Target, a Paenibacillus immunity protein from a contact-dependent growth inhibition system: MPLCELDNKDLRLLIGLQMGLDFLLPLALEKLIQNPFRSGDLYTGDFFCSVLKVEKEYWKEHKELKNELDEVIGTYEEVRKTIEEHISKYRKDRL

Starting nanobody: QVQLVESGGGSVQAGGSLRLSCAASGSISSFKLVGWFRQAPGKEREGVAALLIDTEIGYYANSVKGRFTVSLDNAKNTVYLQMNSLKPEDTALYYCAARDRDGEPGEDEDGLDYWGQGTQVTVSA

Predicted structure:
Amino acid sequence: MPLCELDNKDLRLLIGLQMGLDFLLPLALEKLIQNPFRSGDLYTGDFFCSVLKVEKEYWKEHKELKNELDEVIGTYEEVRKTIEEHISKYRKDRL
Amino acid sequence: QVQLVESGGGSVQAGGSLRLSCAASGSISSFKLVGWFRQAPGKEREGVAALLIDTEIGYYANSVKGRFTVSLDNAKNTVYLQMNSLKPEDTALYYCAARDRDGEPGEDEDGLDYWGQGTQVTVSA
Repeated sequence: MPLCELDNKDLRLLIGLQMGLDFLLPLALEKLIQNPFRSGDLYTGDFFCSVLKVEKEYWKEHKELKNELDEVIGTYEEVRKTIEEHISKYRKDRL
Repeated sequence: QVQLVESGGGSVQAGGSLRLSCAASGSISSFKLVGWFRQAPGKEREGVAALLIDTEIGYYANSVKGRFTVSLDNAKNTVYLQMNSLKPEDTALYYCAARDRDGEPGEDEDGLDYWGQGTQVTVSA
């Protein structure tokens, strides 16, 4: 059977339950590199949080996927830093 | 109130097979997901398999991938867990659990809404 299309909610639920990780994590990381703030229908960023909860033993055995997660984290951290700088300028320049 | 009842547990030698059943008192089509979980003595409960009701596609923990299959029989309002090539490490109390389609997230965002009482599986060497 061809794979059924999974939405972000399904991915969040199943990854949070630690199920189907070999198939689901590559799909999830592809979506997160594009947008770390994706929602799985619980809250903004919940999808990323579910991936971060995957057990460390899994990441030890899947180093290429761990490297992809680290890239997503790095991307998020750079975006957060940039936005925080602009927020600070906005707040200081308000009339 | 929805009730889930597991059956099909028992004792089997390593390499054997068992099929667990999870029967729901309400319509199983009201659930988004039905999952199987297990807990061995002295260990934390762990996920085994989950079935998305709309697609009937199963997802598995790595420890059981290739040996266990989850499926749905709509006519019998029952989800099955077929367990093949059983190992002593599979010995545990097995639970089914379900999440409502329209339920709000609980305190635990990965929590399930309904739980059965469990059925024991014992695999001897």

The site on the target combined helical residues, including Lys9, Asp10, Arg12, Leu13, Leu14, Leu17, Asp22 and Lys53, with loop residues such as Leu6, Met19, Gly20, Leu42 and Tyr43. Numbering runs sequentially along each chain, with no antibody scheme. All structures and binding outcomes here were predicted by computer, not measured. Each mutant was compared with the parent sequence, meaning the best design up to that point.

## Mutant 1: Y59H and E109L

The binder with Y59H and E109L was predicted to bind less avidly than the parent sequence. In CDR2, Tyr59 had rested against the target's Leu6, Leu14, Met19, Gly20 and Leu24. The smaller, more polar histidine kept Leu14 and Leu24 and added Phe23, but lost the rest. In CDR3, Leu109 gave up the glutamate's hydrogen bond to target Tyr43 and salt bridge to Lys53. Either swap could have been responsible, and neither was kept.

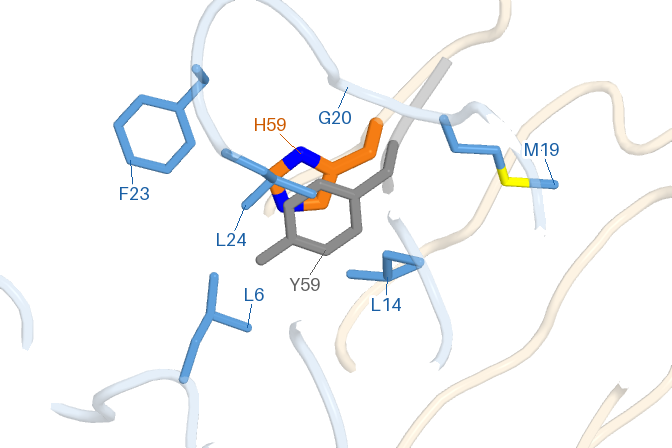
Y59H beside target Leu6, Leu14, Met19 and Leu24, with the old side chain gray, the new one orange and target residues blue. Each close-up shows one of several predicted models, with close polar atoms joined by dashes; the text follows the consensus of the predictions, so the two can differ.

## Mutant 2: R99V and E109L

R99V with E109L came out as affinity-enhancing in the prediction. Both CDR3 positions actually lost contact: Val99 only grazed target Leu13, where arginine had packed, and Leu109 traded the glutamate's polar bonds for a faint touch on Leu17. Elsewhere, binder Lys32 gained a salt bridge to target Asp7, though it also approached the like-charged Lys9, and binder Pro105 settled against Lys9. Removing two charges may have let the loop sit better near the target's leucines. This became the parent sequence.

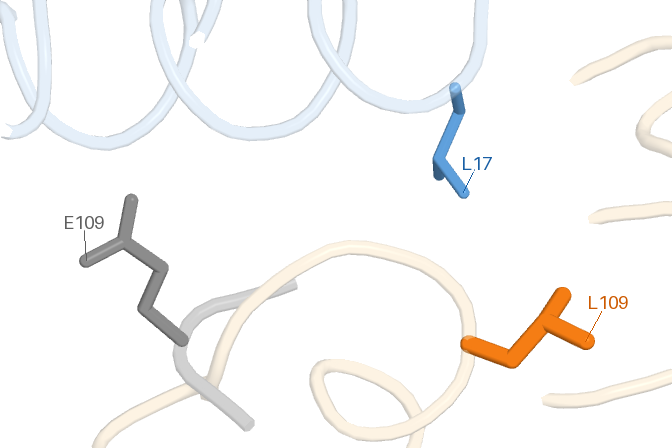
E109L near target Leu17, with the old binder laid onto the new pose.

## Mutant 3: K32N and L33K

With K32N and L33K, predicted binding went down sharply. In CDR1, Asn32 lost the lysine's salt bridges to target Asp7 and Asp10. Lys33 made its own bridge to Asp10 and lay against Leu13, but dropped the leucine's contact with Leu14. Moving the charge one position along may have put it too close to nonpolar surface, although the swaps were not tested separately. Both were discarded.

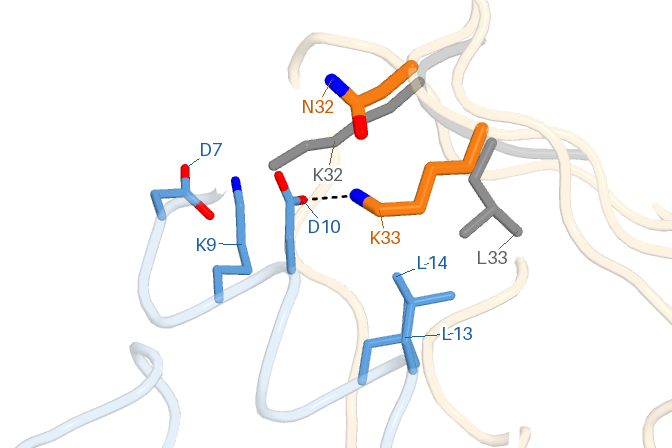
K32N and L33K with target Asp7, Asp10, Leu13 and Leu14.

## Mutant 4: P105V

Mutant P105V showed essentially no change in computed affinity. Valine preserved this CDR3 proline's packing on target Lys9 and its backbone hydrogen bond to Arg12, and added contact with Leu13. Binder Thr55 meanwhile came away from target Cys4. The proline ring seemed dispensable, but with nothing gained overall it stayed.

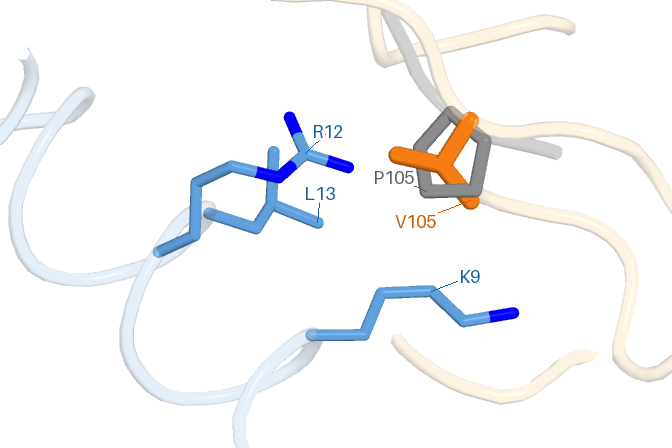
P105V with target Lys9, Arg12 and Leu13.

## Mutant 5: K32Y and L109Q

Modelled binding after K32Y and L109Q was about unchanged. Tyr32 replaced the lysine's salt bridges with hydrogen bonds to target Asp10, including its backbone, and packed on Lys9 and Leu13. Gln109 only brushed target Lys53. Other contacts shifted both ways: binder Leu52 reached target Asp10, for example, while binder Leu33 left target Leu14. The swaps might both have been neutral or might have cancelled, and the parent sequence was retained.

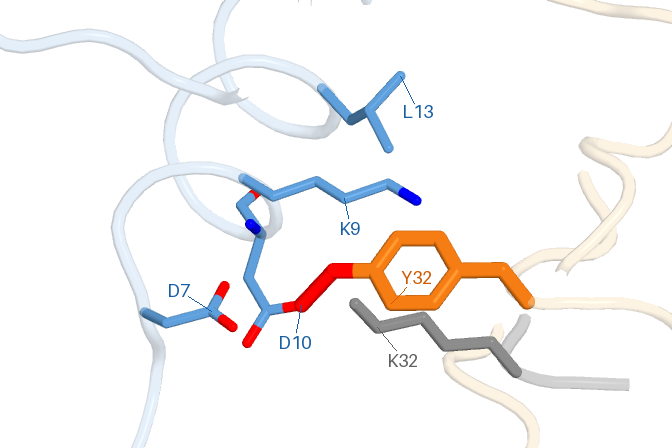
K32Y with target Asp7, Lys9, Asp10 and Leu13.

## Mutant 6: I57G and D108G

The predicted effect of I57G and D108G on binding was positive. Position 57 in CDR2 had no consistent target contact before or after. In CDR3, Gly108 surrendered the aspartate's salt bridge to target Lys53 and sat loosely near Leu13, Gly16 and Leu17. Binder Pro105 gained packing on target Leu13, and binder Lys32 was no longer close to target Lys9. Glycine's small size and backbone freedom may have helped CDR3 approach the helix, but the credit belonged to the pair. Both were carried forward.

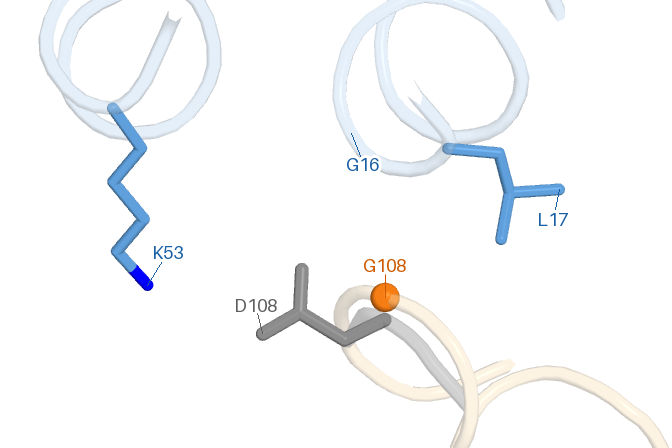
D108G with target Gly16, Leu17 and Lys53.

## Mutant 7: K32T

The K32T binder was expected to bind about as avidly as the parent sequence. Threonine lost the salt bridge to target Asp10 and scarcely reached Lys9. Binder Leu52 picked up target Asp10 and Leu14, while binder Pro105 shifted from target Lys9, Arg12 and Leu13 toward Asp41. The salt bridge was apparently replaceable, perhaps because that new packing compensated. Lys32 stayed for this round.

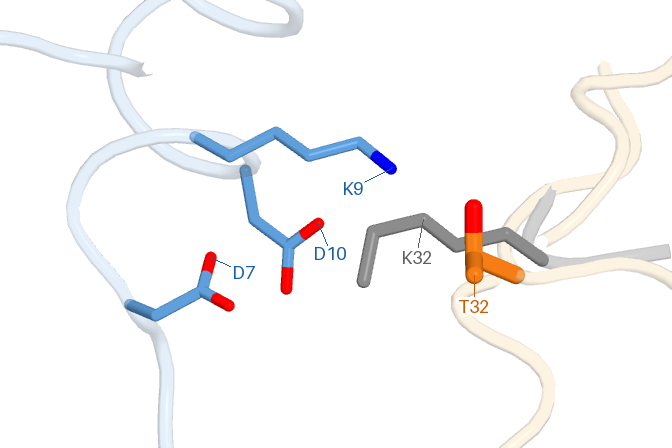
K32T with target Asp7, Lys9 and Asp10.

## Mutant 8: K32Y

K32Y on its own was predicted to be affinity-enhancing. In place of one salt bridge, the tyrosine packed along target Lys9, Asp10 and Leu13 and hydrogen-bonded to both the side chain and backbone of Asp10. Binder Leu52 gained target Asp10 and Leu14, although binder Leu33 lost Leu14 and binder Leu112 loosened from Leu17.

A broad ring with a hydroxyl plausibly suited this mixed polar and nonpolar patch, covering surface that threonine could not. Mutant 5 had carried the same swap alongside L109Q and without the two glycines, so context seemed to matter. Tyr32 joined the parent sequence.

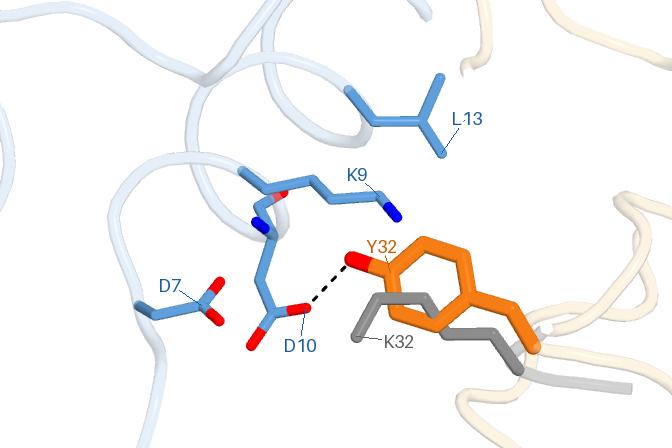
K32Y with target Asp7, Lys9, Asp10 and Leu13.

## Mutant 9: L112Y

With L112Y, computed binding fell steeply. The tyrosine, late in CDR3, packed on target Leu17, which leucine had only skimmed. However, binder Leu52 lost target Leu14, binder Tyr59 lost target Met19, and binder Pro105 moved from target Lys9 to Asp41 and Leu42. The larger ring may have made its own contact by pushing the rest of the interface out of place. Leu112 was retained.

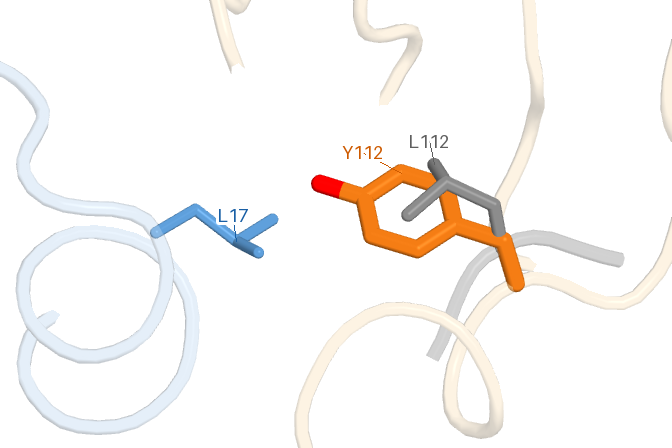
L112Y beside target Leu17.

## Mutant 10: A50Y

Mutant A50Y showed a large loss in predicted affinity. Ala50 in CDR2 had touched only target Met19, whereas tyrosine reached Leu14 and Leu17 as well and hydrogen-bonded to the Met19 backbone. But binder Tyr32 lost its packing on target Lys9 and its bond to the Asp10 backbone, and binder Leu52 left Asp10. The ring probably acted as a wedge in a space suited to a small residue. It was not kept.

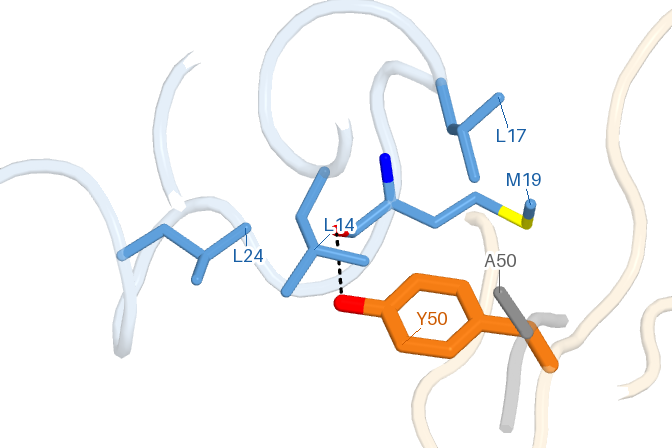
A50Y with target Leu14, Leu17, Met19 and Leu24.

## Mutant 11: A50D and L109E

Predicted binding after A50D and L109E was greatly reduced. The complex had no reliable pose, so the new contacts could not be read. In the parent sequence, these positions had faced target Met19 and Leu17. Burying a carboxylate against such side chains is usually costly, which made Asp50 a reasonable suspect, though restoring Glu109 may also have contributed. Both swaps were dropped.

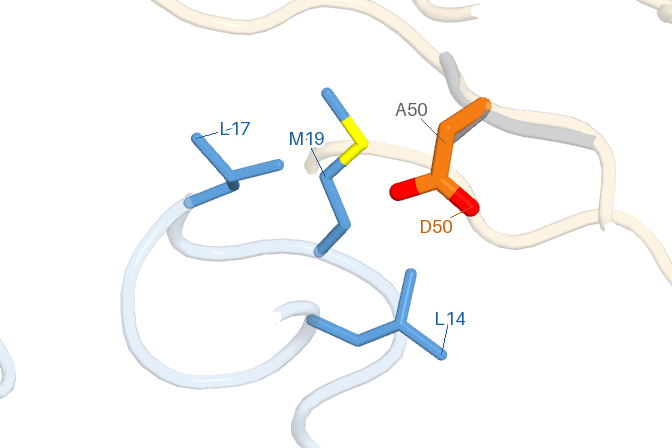
A50D near target Leu14, Leu17 and Met19, with the mutant laid onto the earlier design's pose.

## Mutant 12: Y32V and L52P

The modelled effect of Y32V and L52P on binding was strongly negative. Val32 kept only target Lys9, losing Leu13 and the hydrogen bonds to Asp10. Pro52 met target Leu6 instead of Asp10 and Leu14, and binder Pro105 lost target Lys9, Arg12 and Leu13. Both swaps withdrew contact from Asp10, and proline may also have distorted CDR2, so the blame could not be divided. The parent sequence stood.

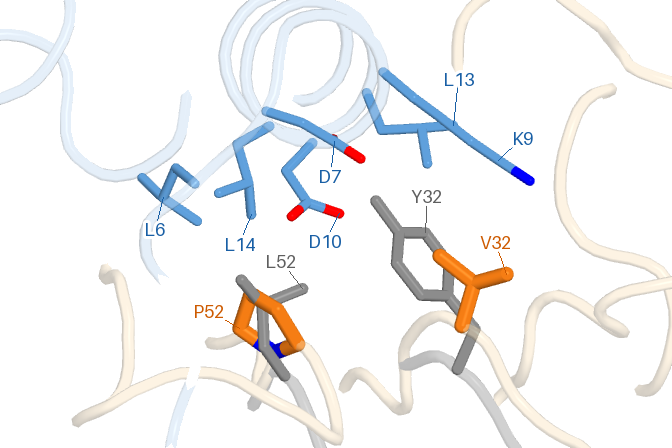
Y32V and L52P with target Leu6, Lys9, Asp10, Leu13 and Leu14.

## Mutant 13: Y59R and E107Q

The binder with Y59R and E107Q was expected to bind far less avidly than the parent sequence. No dependable pose emerged. Tyr59 had filled a largely hydrophobic patch of target Leu6, Leu14, Met19, Gly20, Phe23 and Leu24, probably a poor home for arginine's charge. Glu107 in CDR3 had packed on target Leu42 and Tyr43, hydrogen-bonded to Tyr43 and formed a salt bridge with Lys53, which neutral glutamine could not reproduce. Either change might have sufficed, and neither was adopted.

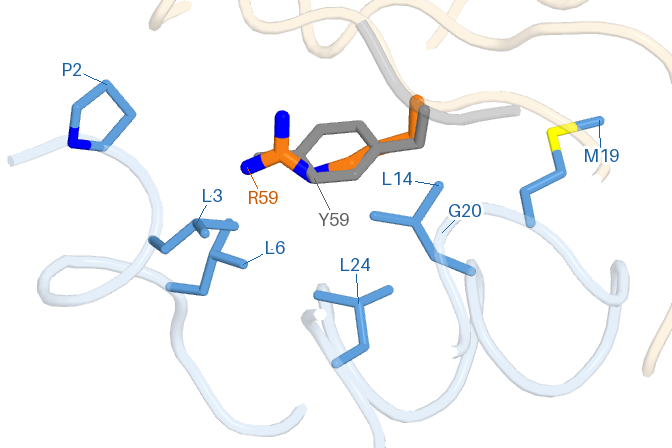
Y59R with target Leu6, Leu14, Met19, Gly20 and Leu24.

## Mutant 14: P105E

P105E came out as affinity-neutral in the prediction. Glutamate formed salt bridges with target Lys9 and Arg12 and packed on Leu42. In exchange, the proline's contact with Leu13 disappeared, as did the backbone hydrogen bonds from binder residues 105 and 106 to target Arg12. The charges matched well but apparently only replaced what was lost. Pro105 remained.

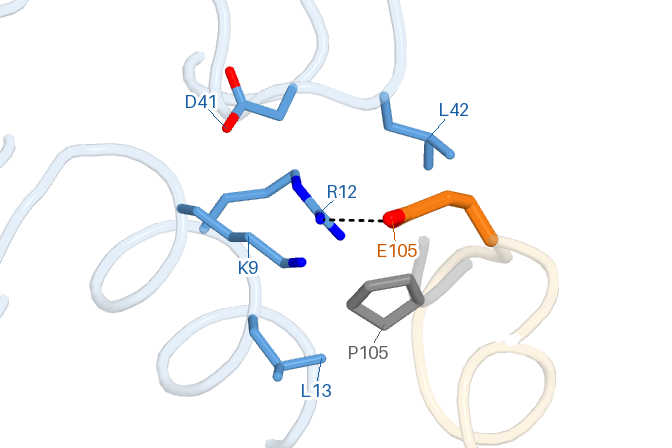
P105E with target Lys9, Arg12, Leu13 and Leu42.

## Mutant 15: T55D

With T55D, predicted binding stayed about where it was. Thr55 in CDR2 had made no lasting contact, and aspartate just brushed target Pro2 and Leu6. At the rim of the interface, the added charge probably remained in water with little to gain or lose. The swap was not carried forward.

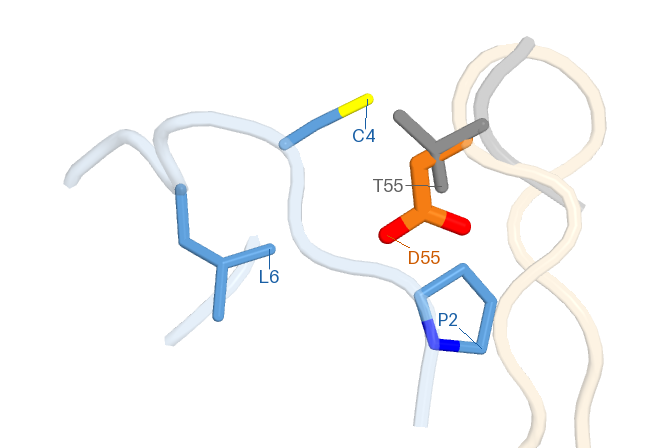
T55D near target Pro2, Cys4 and Leu6.

## Mutant 16: Y32N and A50V

The Y32N and A50V mutant showed a loss in computed affinity. Asn32 only grazed target Lys9, Asp10 and Leu13, without the tyrosine's hydrogen bonds. Val50 added target Leu14 to Met19, but framework Phe37 of the binder lost Met19, and binder Pro105 lost target Lys9 and Arg12. Less coverage at 32 and crowding at 50 were both plausible causes. Neither swap was kept.

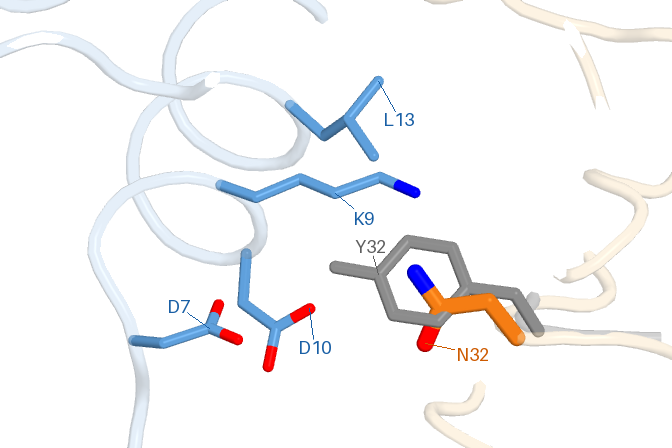
Y32N with target Asp7, Lys9, Asp10 and Leu13.

## The final design and what the predictions favored

The best design was mutant 8, carrying K32Y, I57G, R99V, D108G and E109L. It was predicted to bind far better than the starting nanobody, with a confidently modelled interface.

Final sequence: QVQLVESGGGSVQAGGSLRLSCAASGSISSFYLVGWFRQAPGKEREGVAALLIDTEGGYYANSVKGRFTVSLDNAKNTVYLQMNSLKPEDTALYYCAAVDRDGEPGEGLDGLDYWGQGTQVTVSA

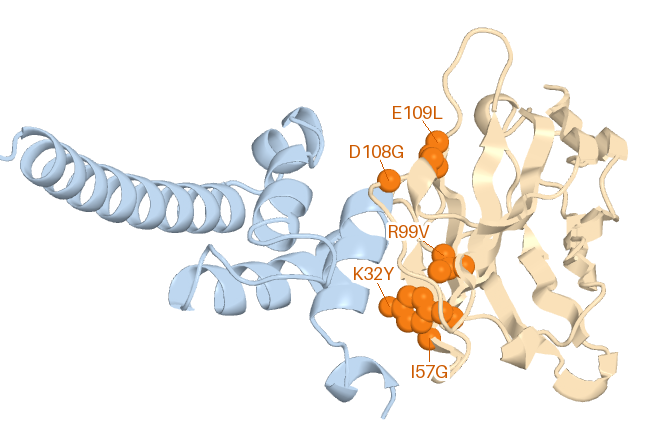
The final complex, with the target pale blue, the binder pale orange and side chains that differ from the start as orange spheres.

The predictions favored close cover of the target's hydrophobic surface, with polar contacts around it. Binder Tyr59 spanned the patch around target Leu14, Met19 and Leu24, supported by Phe37, Leu52 and a small Ala50. Next to it, binder Tyr60 made a backbone hydrogen bond to target Gly20, and binder Lys65 paired with Asp22. The clearest single gain was tyrosine at binder position 32, whose ring and hydroxyl could serve target Lys9, Asp10 and Leu13 together.

In CDR3, the favored design had backbone hydrogen bonds from 105 and 106 to target Arg12, an acidic Glu107 facing target Tyr43 and Lys53, and uncharged residues at 99, 108 and 109. Those three, like Gly57, arrived in paired swaps, so their individual value remained uncertain. Binder position 105 tolerated valine or glutamate, and 55 tolerated aspartate.

The predictions argued most directly against tyrosine at binder positions 50 and 112, where new local contacts came with losses elsewhere. Paired swaps also cautioned against charge at 33, 50 or 59, proline at 52, and giving up either Tyr32 or Tyr59.